Let's begin with a tyrosine. It sits on a helix of XisI, a protein from Cyanophyceae, and the nanobody we're following gathers around it with two of its three binding loops.

The target, XisI: MERLEYYRECIQKLLMEYSQGKTIDGEIDIEIIFDTQRDRYLLVNLGWNEHRRIYNCILHLEIKNGQIWIQRNQTDIKIAEKLVEIGIPKQDIILGLQPVYVREDTGFGVA
The starting nanobody: QVQLVESGGGLVQAGGSLRLSCAASGYTSSIFNYGWFRQAPGKEREGVAAMMDSSGSTLYADSVKGRFTISRDKGKNTVYLQMDSLKPEDTATYYCAAVTFGSSGSLYPQWGQGTQVTVSS

Predicted complex (target, then binder):
């Protein structure tokens, strides 16, 4: 589908650009995980801070039923607004990290 | 830095056609995508059409699908919006936009000045 290819490309480029603009010192990396078959797109911090294991999903986007779900966002980036700037209609953007009753008042999709 | 200049707007009768142009200059290799947005008086700006710079993949608003076509001439760094079967509801200021990579890897929208399209009944 033409729209799905656009959404996939947008998500992948957005997450790739974010990972390149962030540098994590020492033993901690940003792991980029793209599953284009199931449309699951993650950025994960992983590594070690001295004796403490670091494993934290910082971004999780996915495509379900032609809509982009923002499932986790531990960044200061306004992901939904960036997607609109790239031309994605608000009704195709689901704030999955919010309960349904909150989504109804955002102007974005409800699913 | 990228500069965008729109042209091709004007007055047209319903059912008519217009072709908008958007010339990009400057550091165009930083462009992530091109888009056309429009804003009618008293309404929010809305996306009309978009195209990925790398793949040429396109996206259209439902209200214009089948009537509008986004295209480009890579040799001229120019993006077009062909508008057919125009309706009075298409009356708006049309803006060309590009999202570009910044120096820190951030994404920034760049906007043209806008061009007026008026569709009379």

That tyrosine is the target's Tyr6. Five binder residues meet it: Asn33 in CDR1, and Ala50, Met52, Ser57 and Leu59 in CDR2. Nearby, the target offers greasy patches at Cys10, Leu14 and Ile86, set among charged residues: Glu9, Lys13, Glu17, Lys82 and Glu85. Binder Ser54 and Ser55 both hydrogen-bond to Glu9, while CDR3 lies over Glu17 and Leu14. Numbers simply count along each chain.

Everything here is computed: the structures are models, and each outcome is a predicted change in binding that nobody has measured. In each round, mutations go together into the best design so far, and they stay only if the prediction improves.

## Round 1: S54K, T58V, L59Y

Introduced into the starting design, S54K, T58V and L59Y together produce a large predicted loss in binding. All three sit in CDR2. Before, Ser54 bonds to the target's Glu9, Thr58 grazes Glu2 and Tyr6, and Leu59 lies against Arg3, Tyr6, Tyr7 and Ile88. Afterwards the model can't settle on a placement, so the contacts don't say which change hurts. One possibility is that tyrosine is too bulky for leucine's place.

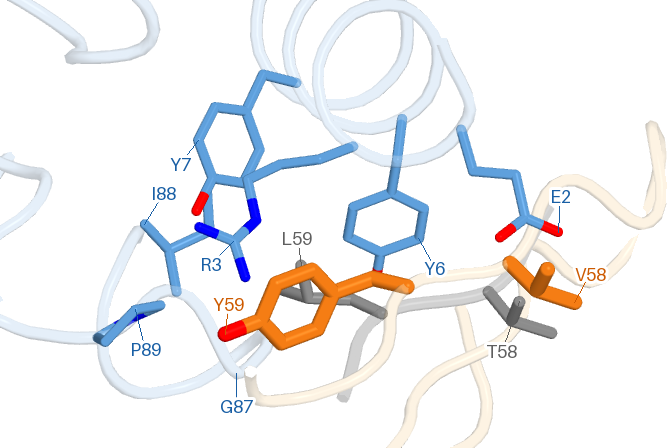
L59Y and T58V, old side chains gray and new ones orange, beside the target's Arg3, Tyr6, Tyr7 and Ile88 in blue. Dashes in these pictures mark polar contacts in a single prediction; some don't hold up in repeat predictions, and the text doesn't count them.

## Round 2: S55N, L59G

Once S55N and L59G are considered, binding is expected to decrease sharply relative to the best design so far, still the starting one. Ser55 gives up its place beside the target's Glu9, and Leu59 becomes a glycine, with no side chain to cover Arg3, Tyr6, Tyr7 and Ile88. Again no reliable pose emerges. Losing that greasy cover is a plausible reason, though S55N may share the blame.

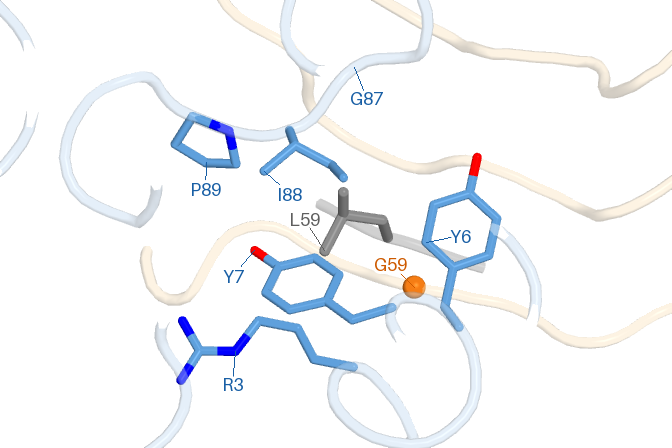
L59G, where leucine gives way to glycine near the target's Arg3, Tyr6, Tyr7 and Ile88.

## Round 3: F32K, M52E, S104L

Predicted affinity following F32K, M52E and S104L turns out much lower. Phe32 in CDR1 rests on the target's Cys10, Lys13 and Ile86; Met52 in CDR2 covers Tyr6, Glu9 and Cys10; Ser104 in CDR3 only grazes Gly21. The modelled pose falls apart. The new charges probably clash with like charges: lysine near Lys13, glutamate near Glu9.

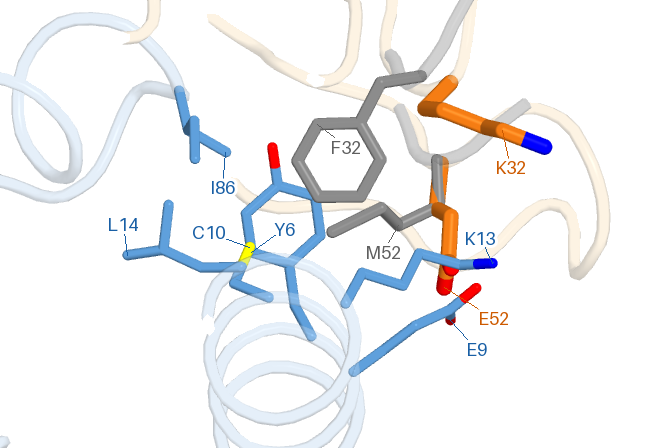
F32K and M52E laid onto the earlier design's pose, near the target's Tyr6, Glu9, Cys10, Lys13 and Ile86.

## Round 4: F32V, G105D

For F32V with G105D, the prediction reads: binder likely looser than the best design so far, by a plain margin. This time the pose holds. Val32 keeps the target's Lys13 but loses Cys10 and Ile86, while Asp105, in CDR3, touches Glu17 as lightly as glycine did. Valine is likely too small to cover what phenylalanine covered, and an acid near Glu17 may not help.

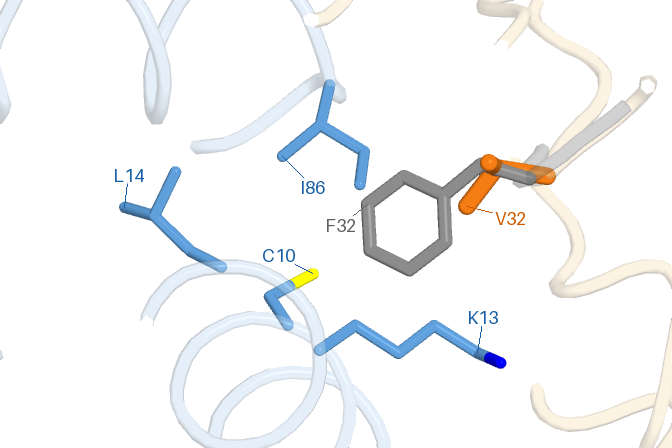
F32V beside the target's Cys10, Lys13, Leu14 and Ile86.

## Round 5: S54R, L59Y, F101Y

Introduced into the best design so far, S54R, L59Y and F101Y produce a large predicted loss in binding. Ser54 had its bond to the target's Glu9, Leu59 its greasy contacts around Tyr6, and Phe101, in CDR3, its contact with Glu17. None survives in a dependable pose. L59Y also appeared in round 1's loss, which fits the idea that tyrosine is too large here, but neither round isolates it.

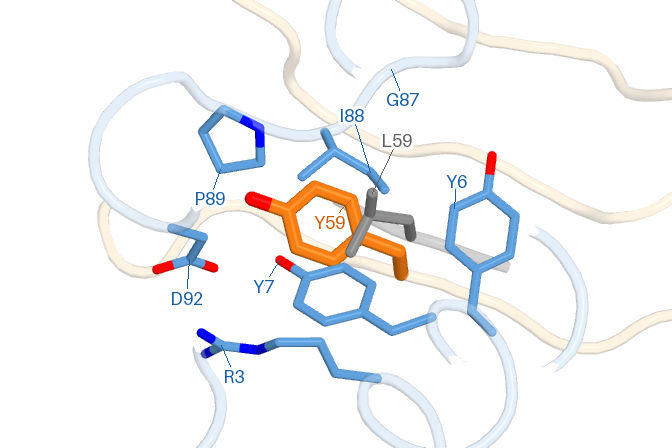
L59Y near the target's Arg3, Tyr6, Tyr7 and Ile88.

## Round 6: T58G, F101I

Once T58G and F101I are considered, binding is expected to decrease plainly relative to the best design so far. Locally, little looks wrong: Gly58 makes a backbone hydrogen bond to the target's Glu2, and Ile101 still touches Glu17. The losses lie elsewhere. Asn33 no longer rests on Ile86, Leu107 drops its backbone bond to Lys82, and Pro109 leaves Glu85. Perhaps flexible glycine loosens the loop, but the contacts don't settle it.

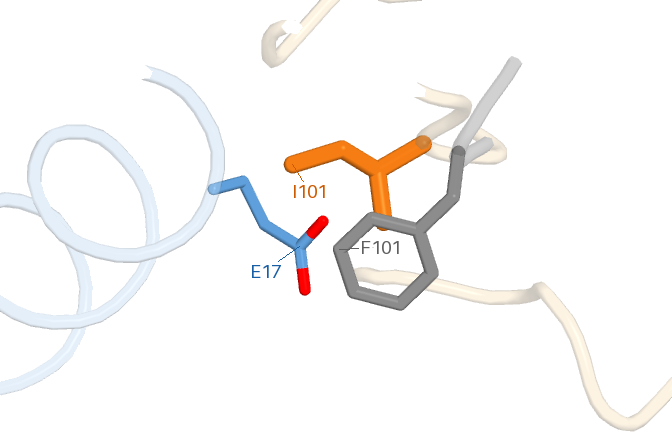
F101I beside the target's Glu17.

## Round 7: F32L, M52P, S57A

Predicted affinity following F32L, M52P and S57A turns out much lower. Before the change, Phe32 covers the target's Cys10, Lys13 and Ile86, Met52 covers Tyr6, Glu9 and Cys10, and Ser57 touches Tyr6. Afterwards the model commits to no pose. Proline is rigid and may distort CDR2, but nothing here separates it from its two companions.

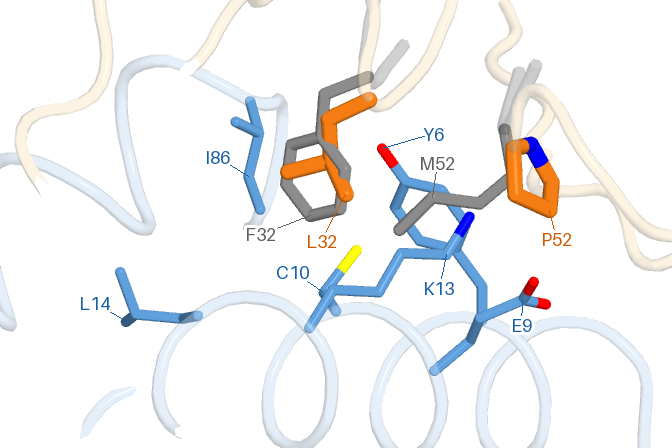
M52P and F32L near the target's Tyr6, Glu9, Cys10, Lys13 and Ile86.

## Round 8: S103P, G105K

For S103P with G105K, the prediction reads: binder likely tighter than the best design so far, a plain gain. Both mutations are in CDR3, and both are carried forward. Position 103 has no steady contact with the target before or after. At 105, glycine merely grazes Glu17, whereas lysine reaches Gly21. A longer side chain probably gives this position something to hold with, though proline's share is unknown.

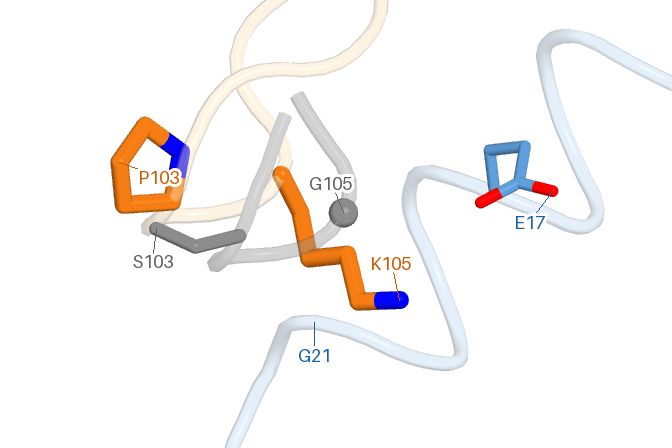
G105K and S103P near the target's Glu17 and Gly21.

## Round 9: M52Y, S55R, F101Y

Introduced into this new best design, M52Y, S55R and F101Y produce a large predicted loss in binding. Met52 had covered the target's Tyr6, Glu9 and Cys10, Ser55 had bonded to Glu9, and Phe101 had sat on Glu17. The variant has no trustworthy pose. Large side chains replace small or flexible ones in CDR2, so crowding is a fair guess.

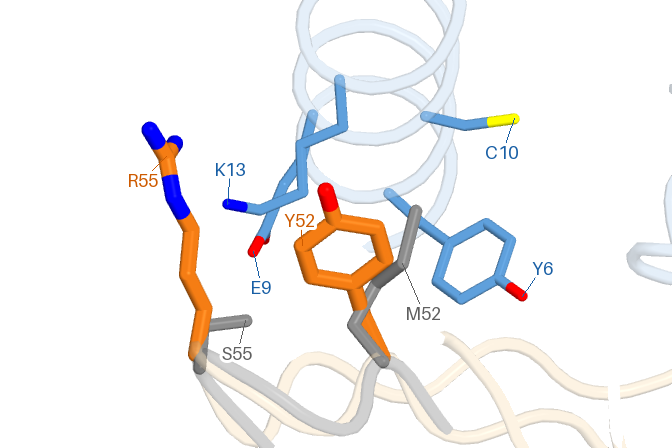
M52Y and S55R laid onto the earlier design's pose, near the target's Tyr6, Glu9, Cys10 and Lys13.

## Round 10: M52L, F101L, K105V

Once M52L, F101L and K105V are considered, binding is expected to increase plainly relative to the best design so far, and all three are kept. Leu52 holds the same target residues as methionine did: Tyr6, Glu9 and Cys10. Leu101 adds Leu14 to Glu17. Val105 trades Gly21 for Leu14, Glu17, Tyr18 and Lys82, plus a backbone hydrogen bond to Lys82. Some contacts go, including Leu59's with Ile88. Greasy valine probably suits the neighborhood of Leu14, but the three arrive together.

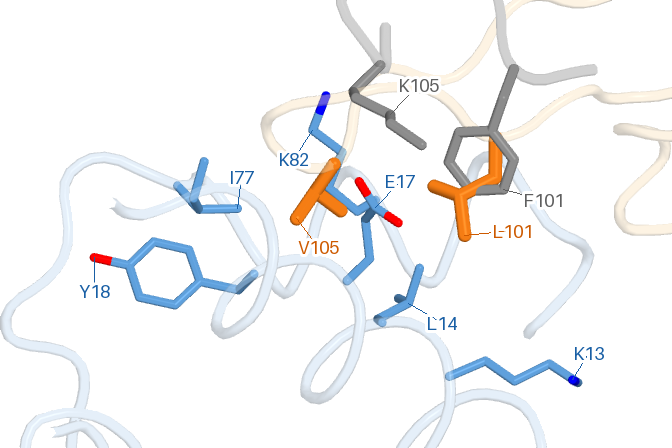
K105V and F101L, with the old binder laid onto the new pose, near the target's Leu14, Glu17, Tyr18 and Lys82.

## Round 11: S54A, S104G

Predicted affinity following S54A and S104G turns out about the same, so the best design so far stands. Ala54 gives up the hydrogen bond to the target's Glu9 and just brushes Lys13. Gly104 grazes Glu17 and Ile77, exactly as serine did. It seems the Ser54 bond counts for little, perhaps because Ser55 still bonds to Glu9.

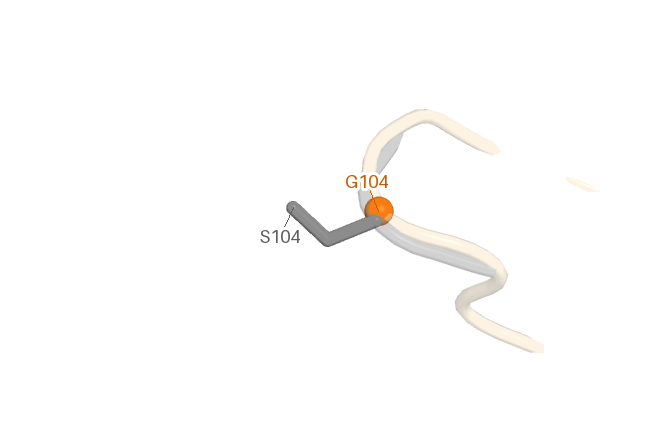
S104G, with no target residue close enough to be drawn.

## Round 12: S55D, L101Y

For S55D with L101Y, the prediction reads: binder likely much looser than the best design so far. Asp55 now sits against the target's Glu9, acid beside acid, where serine made a hydrogen bond. Tyr101 swaps Leu14 for Lys13 while keeping Glu17. Val105 also loses Leu14 and Lys82. Charge repulsion at Glu9 is a likely cause, with L101Y a possible partner in the loss.

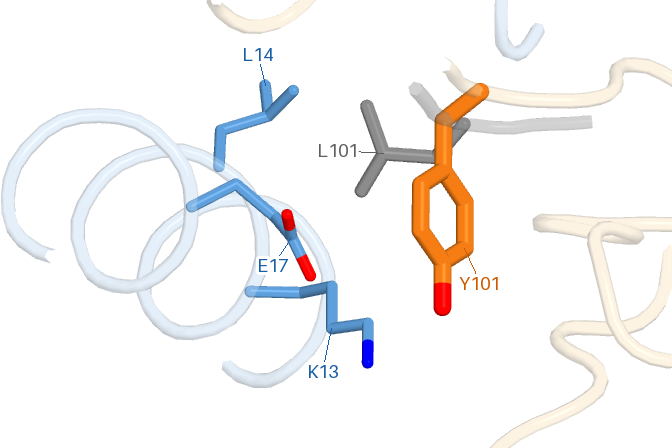
L101Y near the target's Lys13, Leu14 and Glu17.

## Round 13: L52W, L59V

Introduced into the best design so far, L52W and L59V produce a large predicted loss in binding. Yet Trp52 keeps the target's Tyr6, Glu9 and Cys10 and adds Lys13, and Val59 keeps Arg3, Tyr6 and Tyr7. What goes is next door in CDR1: Phe32 leaves Cys10, and Asn33 loses its hydrogen bond to the backbone of Ile86. Bulky tryptophan may be crowding those neighbors.

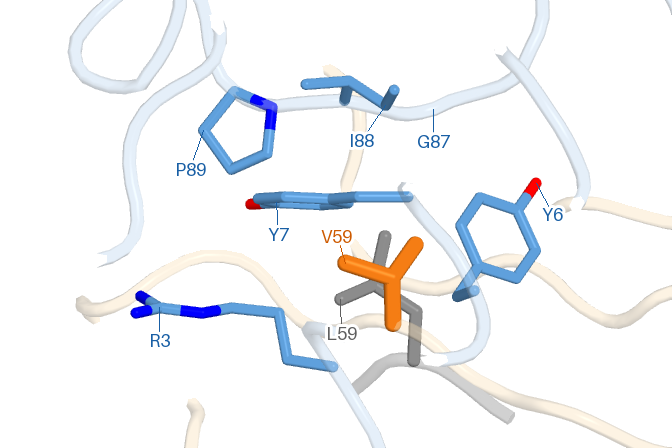
L59V beside the target's Arg3, Tyr6 and Tyr7.

## Round 14: S54G, S55R, G102S

Once S54G, S55R and G102S are considered, binding is expected to decrease sharply relative to the best design so far. Gly54 has no steady contact. Arg55 meets the target's Glu9 only through a backbone hydrogen bond, and Ser102 grazes Glu17 as glycine did. Leu101 and Val105 both lose Leu14. Opposite charge alone evidently doesn't rescue position 55; arginine's size may be the problem.

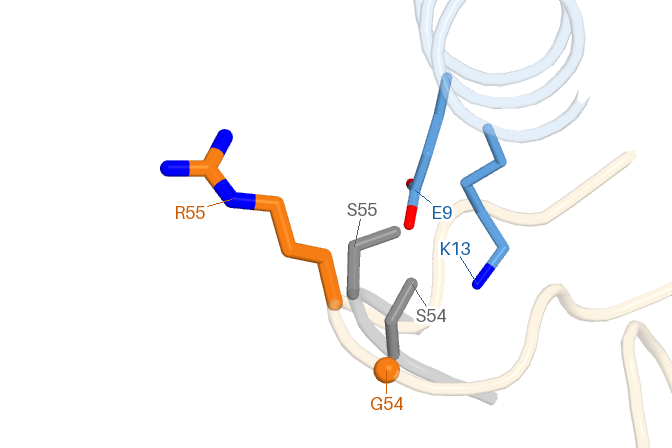
S55R and S54G near the target's Glu9 and Lys13.

## Round 15: S54K, S104D, L107P

Predicted affinity following S54K, S104D and L107P turns out much lower. Leu107, in CDR3, had covered the target's Lys82, Glu85 and Ile86, and Ser54 had bonded to Glu9. No convincing pose remains. Rigid proline is a poor stand-in for leucine's greasy reach, which may matter most, but the round can't prove it.

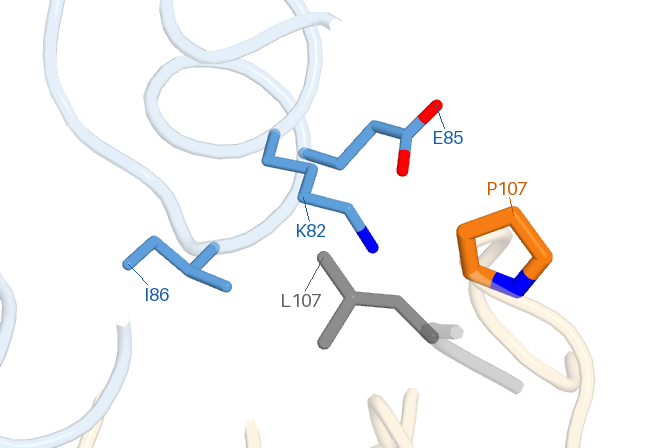
L107P near the target's Lys82, Glu85 and Ile86.

## Round 16: F32L, S57A

For F32L with S57A, the prediction reads: binder likely tighter than the best design so far, a plain gain, and both are carried forward. Leu32 keeps the target's Lys13 and Ile86 but releases Cys10. Ala57 keeps Tyr6 and adds Glu5, and Leu101 picks up Lys13. This pair failed in round 7 alongside M52P, which casts suspicion on the proline, although the background has changed too. A smaller greasy residue at 32 may simply fit better now.

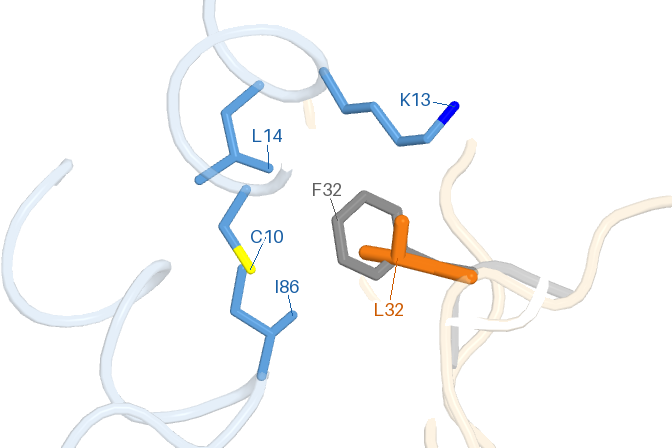
F32L near the target's Cys10, Lys13, Leu14 and Ile86.

## Round 17: L101F, V105G

Introduced into the best design so far, L101F and V105G produce a large predicted loss in binding. Phe101 keeps the target's Glu17 but loses Lys13. Gly105 merely skims Glu17 and Lys82, where valine had covered Leu14, Glu17, Tyr18, Ile77 and Lys82 and made a backbone bond to Lys82. Losing valine's greasy side chain is the likelier cause.

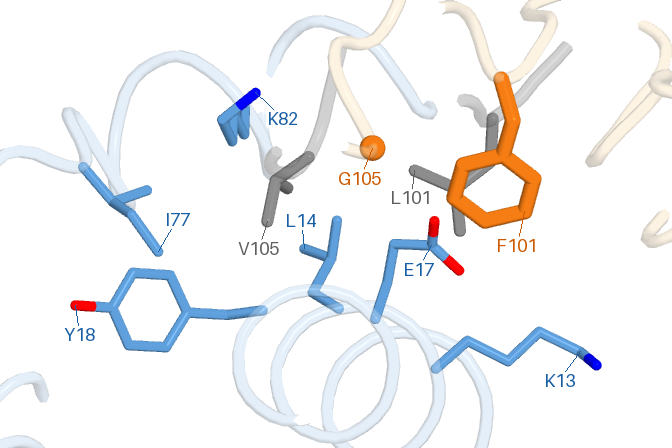
V105G and L101F near the target's Leu14, Glu17, Tyr18, Ile77 and Lys82.

## Round 18: L32I, S54Y

Once L32I and S54Y are considered, binding is expected to decrease sharply relative to the best design so far. Leu32 had held the target's Lys13 and Ile86, and Ser54 had bonded to Glu9. The pose is lost. Isoleucine is nearly leucine's equal in size and greasiness, so bulky tyrosine looks the likelier culprit, without proof.

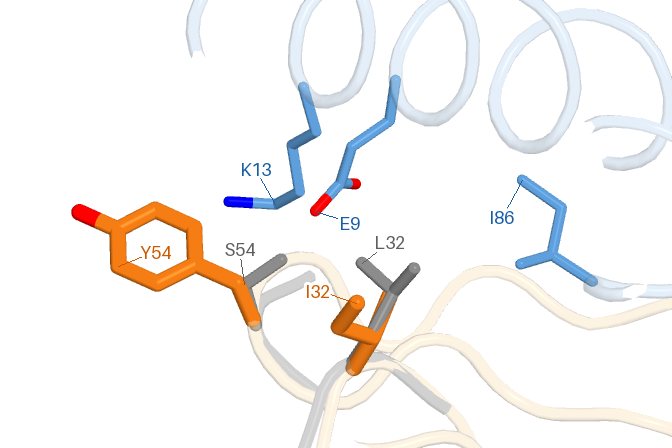
S54Y and L32I laid onto the earlier design's pose, near the target's Glu9, Lys13 and Ile86.

## Round 19: S54F, L59Q, L107Q

Predicted affinity following S54F, L59Q and L107Q turns out much lower. Two greasy anchors turn polar at once: Leu59, over the target's Arg3, Tyr6 and Tyr7, and Leu107, over Lys82, Glu85 and Ile86. Phenylalanine also replaces Ser54 beside Glu9. With no firm pose, the loss can't be divided, but polar glutamine likely suits neither greasy spot.

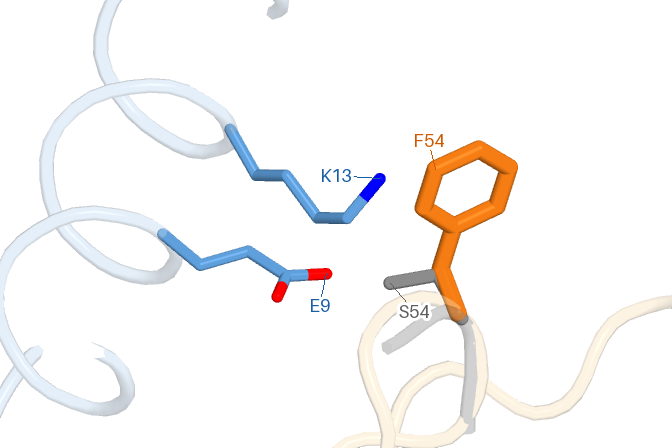
S54F laid onto the earlier design's pose, near the target's Glu9 and Lys13.

## Where the design ends up

The best design overall is the one from round 16. Against the start it carries F32L, M52L, S57A, F101L, S103P and G105V, and it is predicted to bind far better.

The final nanobody: QVQLVESGGGLVQAGGSLRLSCAASGYTSSILNYGWFRQAPGKEREGVAAMLDSSGATLYADSVKGRFTISRDKGKNTVYLQMDSLKPEDTATYYCAAVTLGPSVSLYPQWGQGTQVTVSS

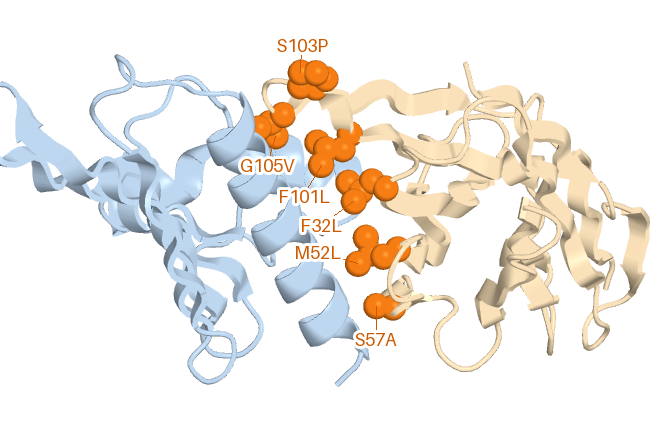
The whole modelled complex, target pale blue and binder pale orange, with side chains that differ from the start as orange spheres.

## What this target wants

The predictions favor a greasy, medium-sized surface around the target's Tyr6, with small polar residues facing Glu9. In CDR2, keep leucine at 59: tyrosine, glycine, valine and glutamine all appear in losing rounds, though never alone. Leucine serves well at 52, while acid, proline and large aromatics there all accompany losses. Serine at 55 is worth keeping, since asparagine, aspartate and arginine each coincide with a large loss. Position 54 tolerates alanine, but every round with a charged or aromatic residue there fares badly.

In CDR1, leucine at 32 covers Lys13 and Ile86, and Asn33 holds Tyr6 and the backbone of Ile86. In CDR3, the predictions favor valine at 105, reaching Leu14, Tyr18 and Lys82, with leucine at 101 and 107 beside it. Glycine at 105 gives most of that away.

The doubt to carry home is that every round changes more than one residue. These are patterns across combinations, not verdicts on single mutations, and only an experiment can say whether the nanobody binds.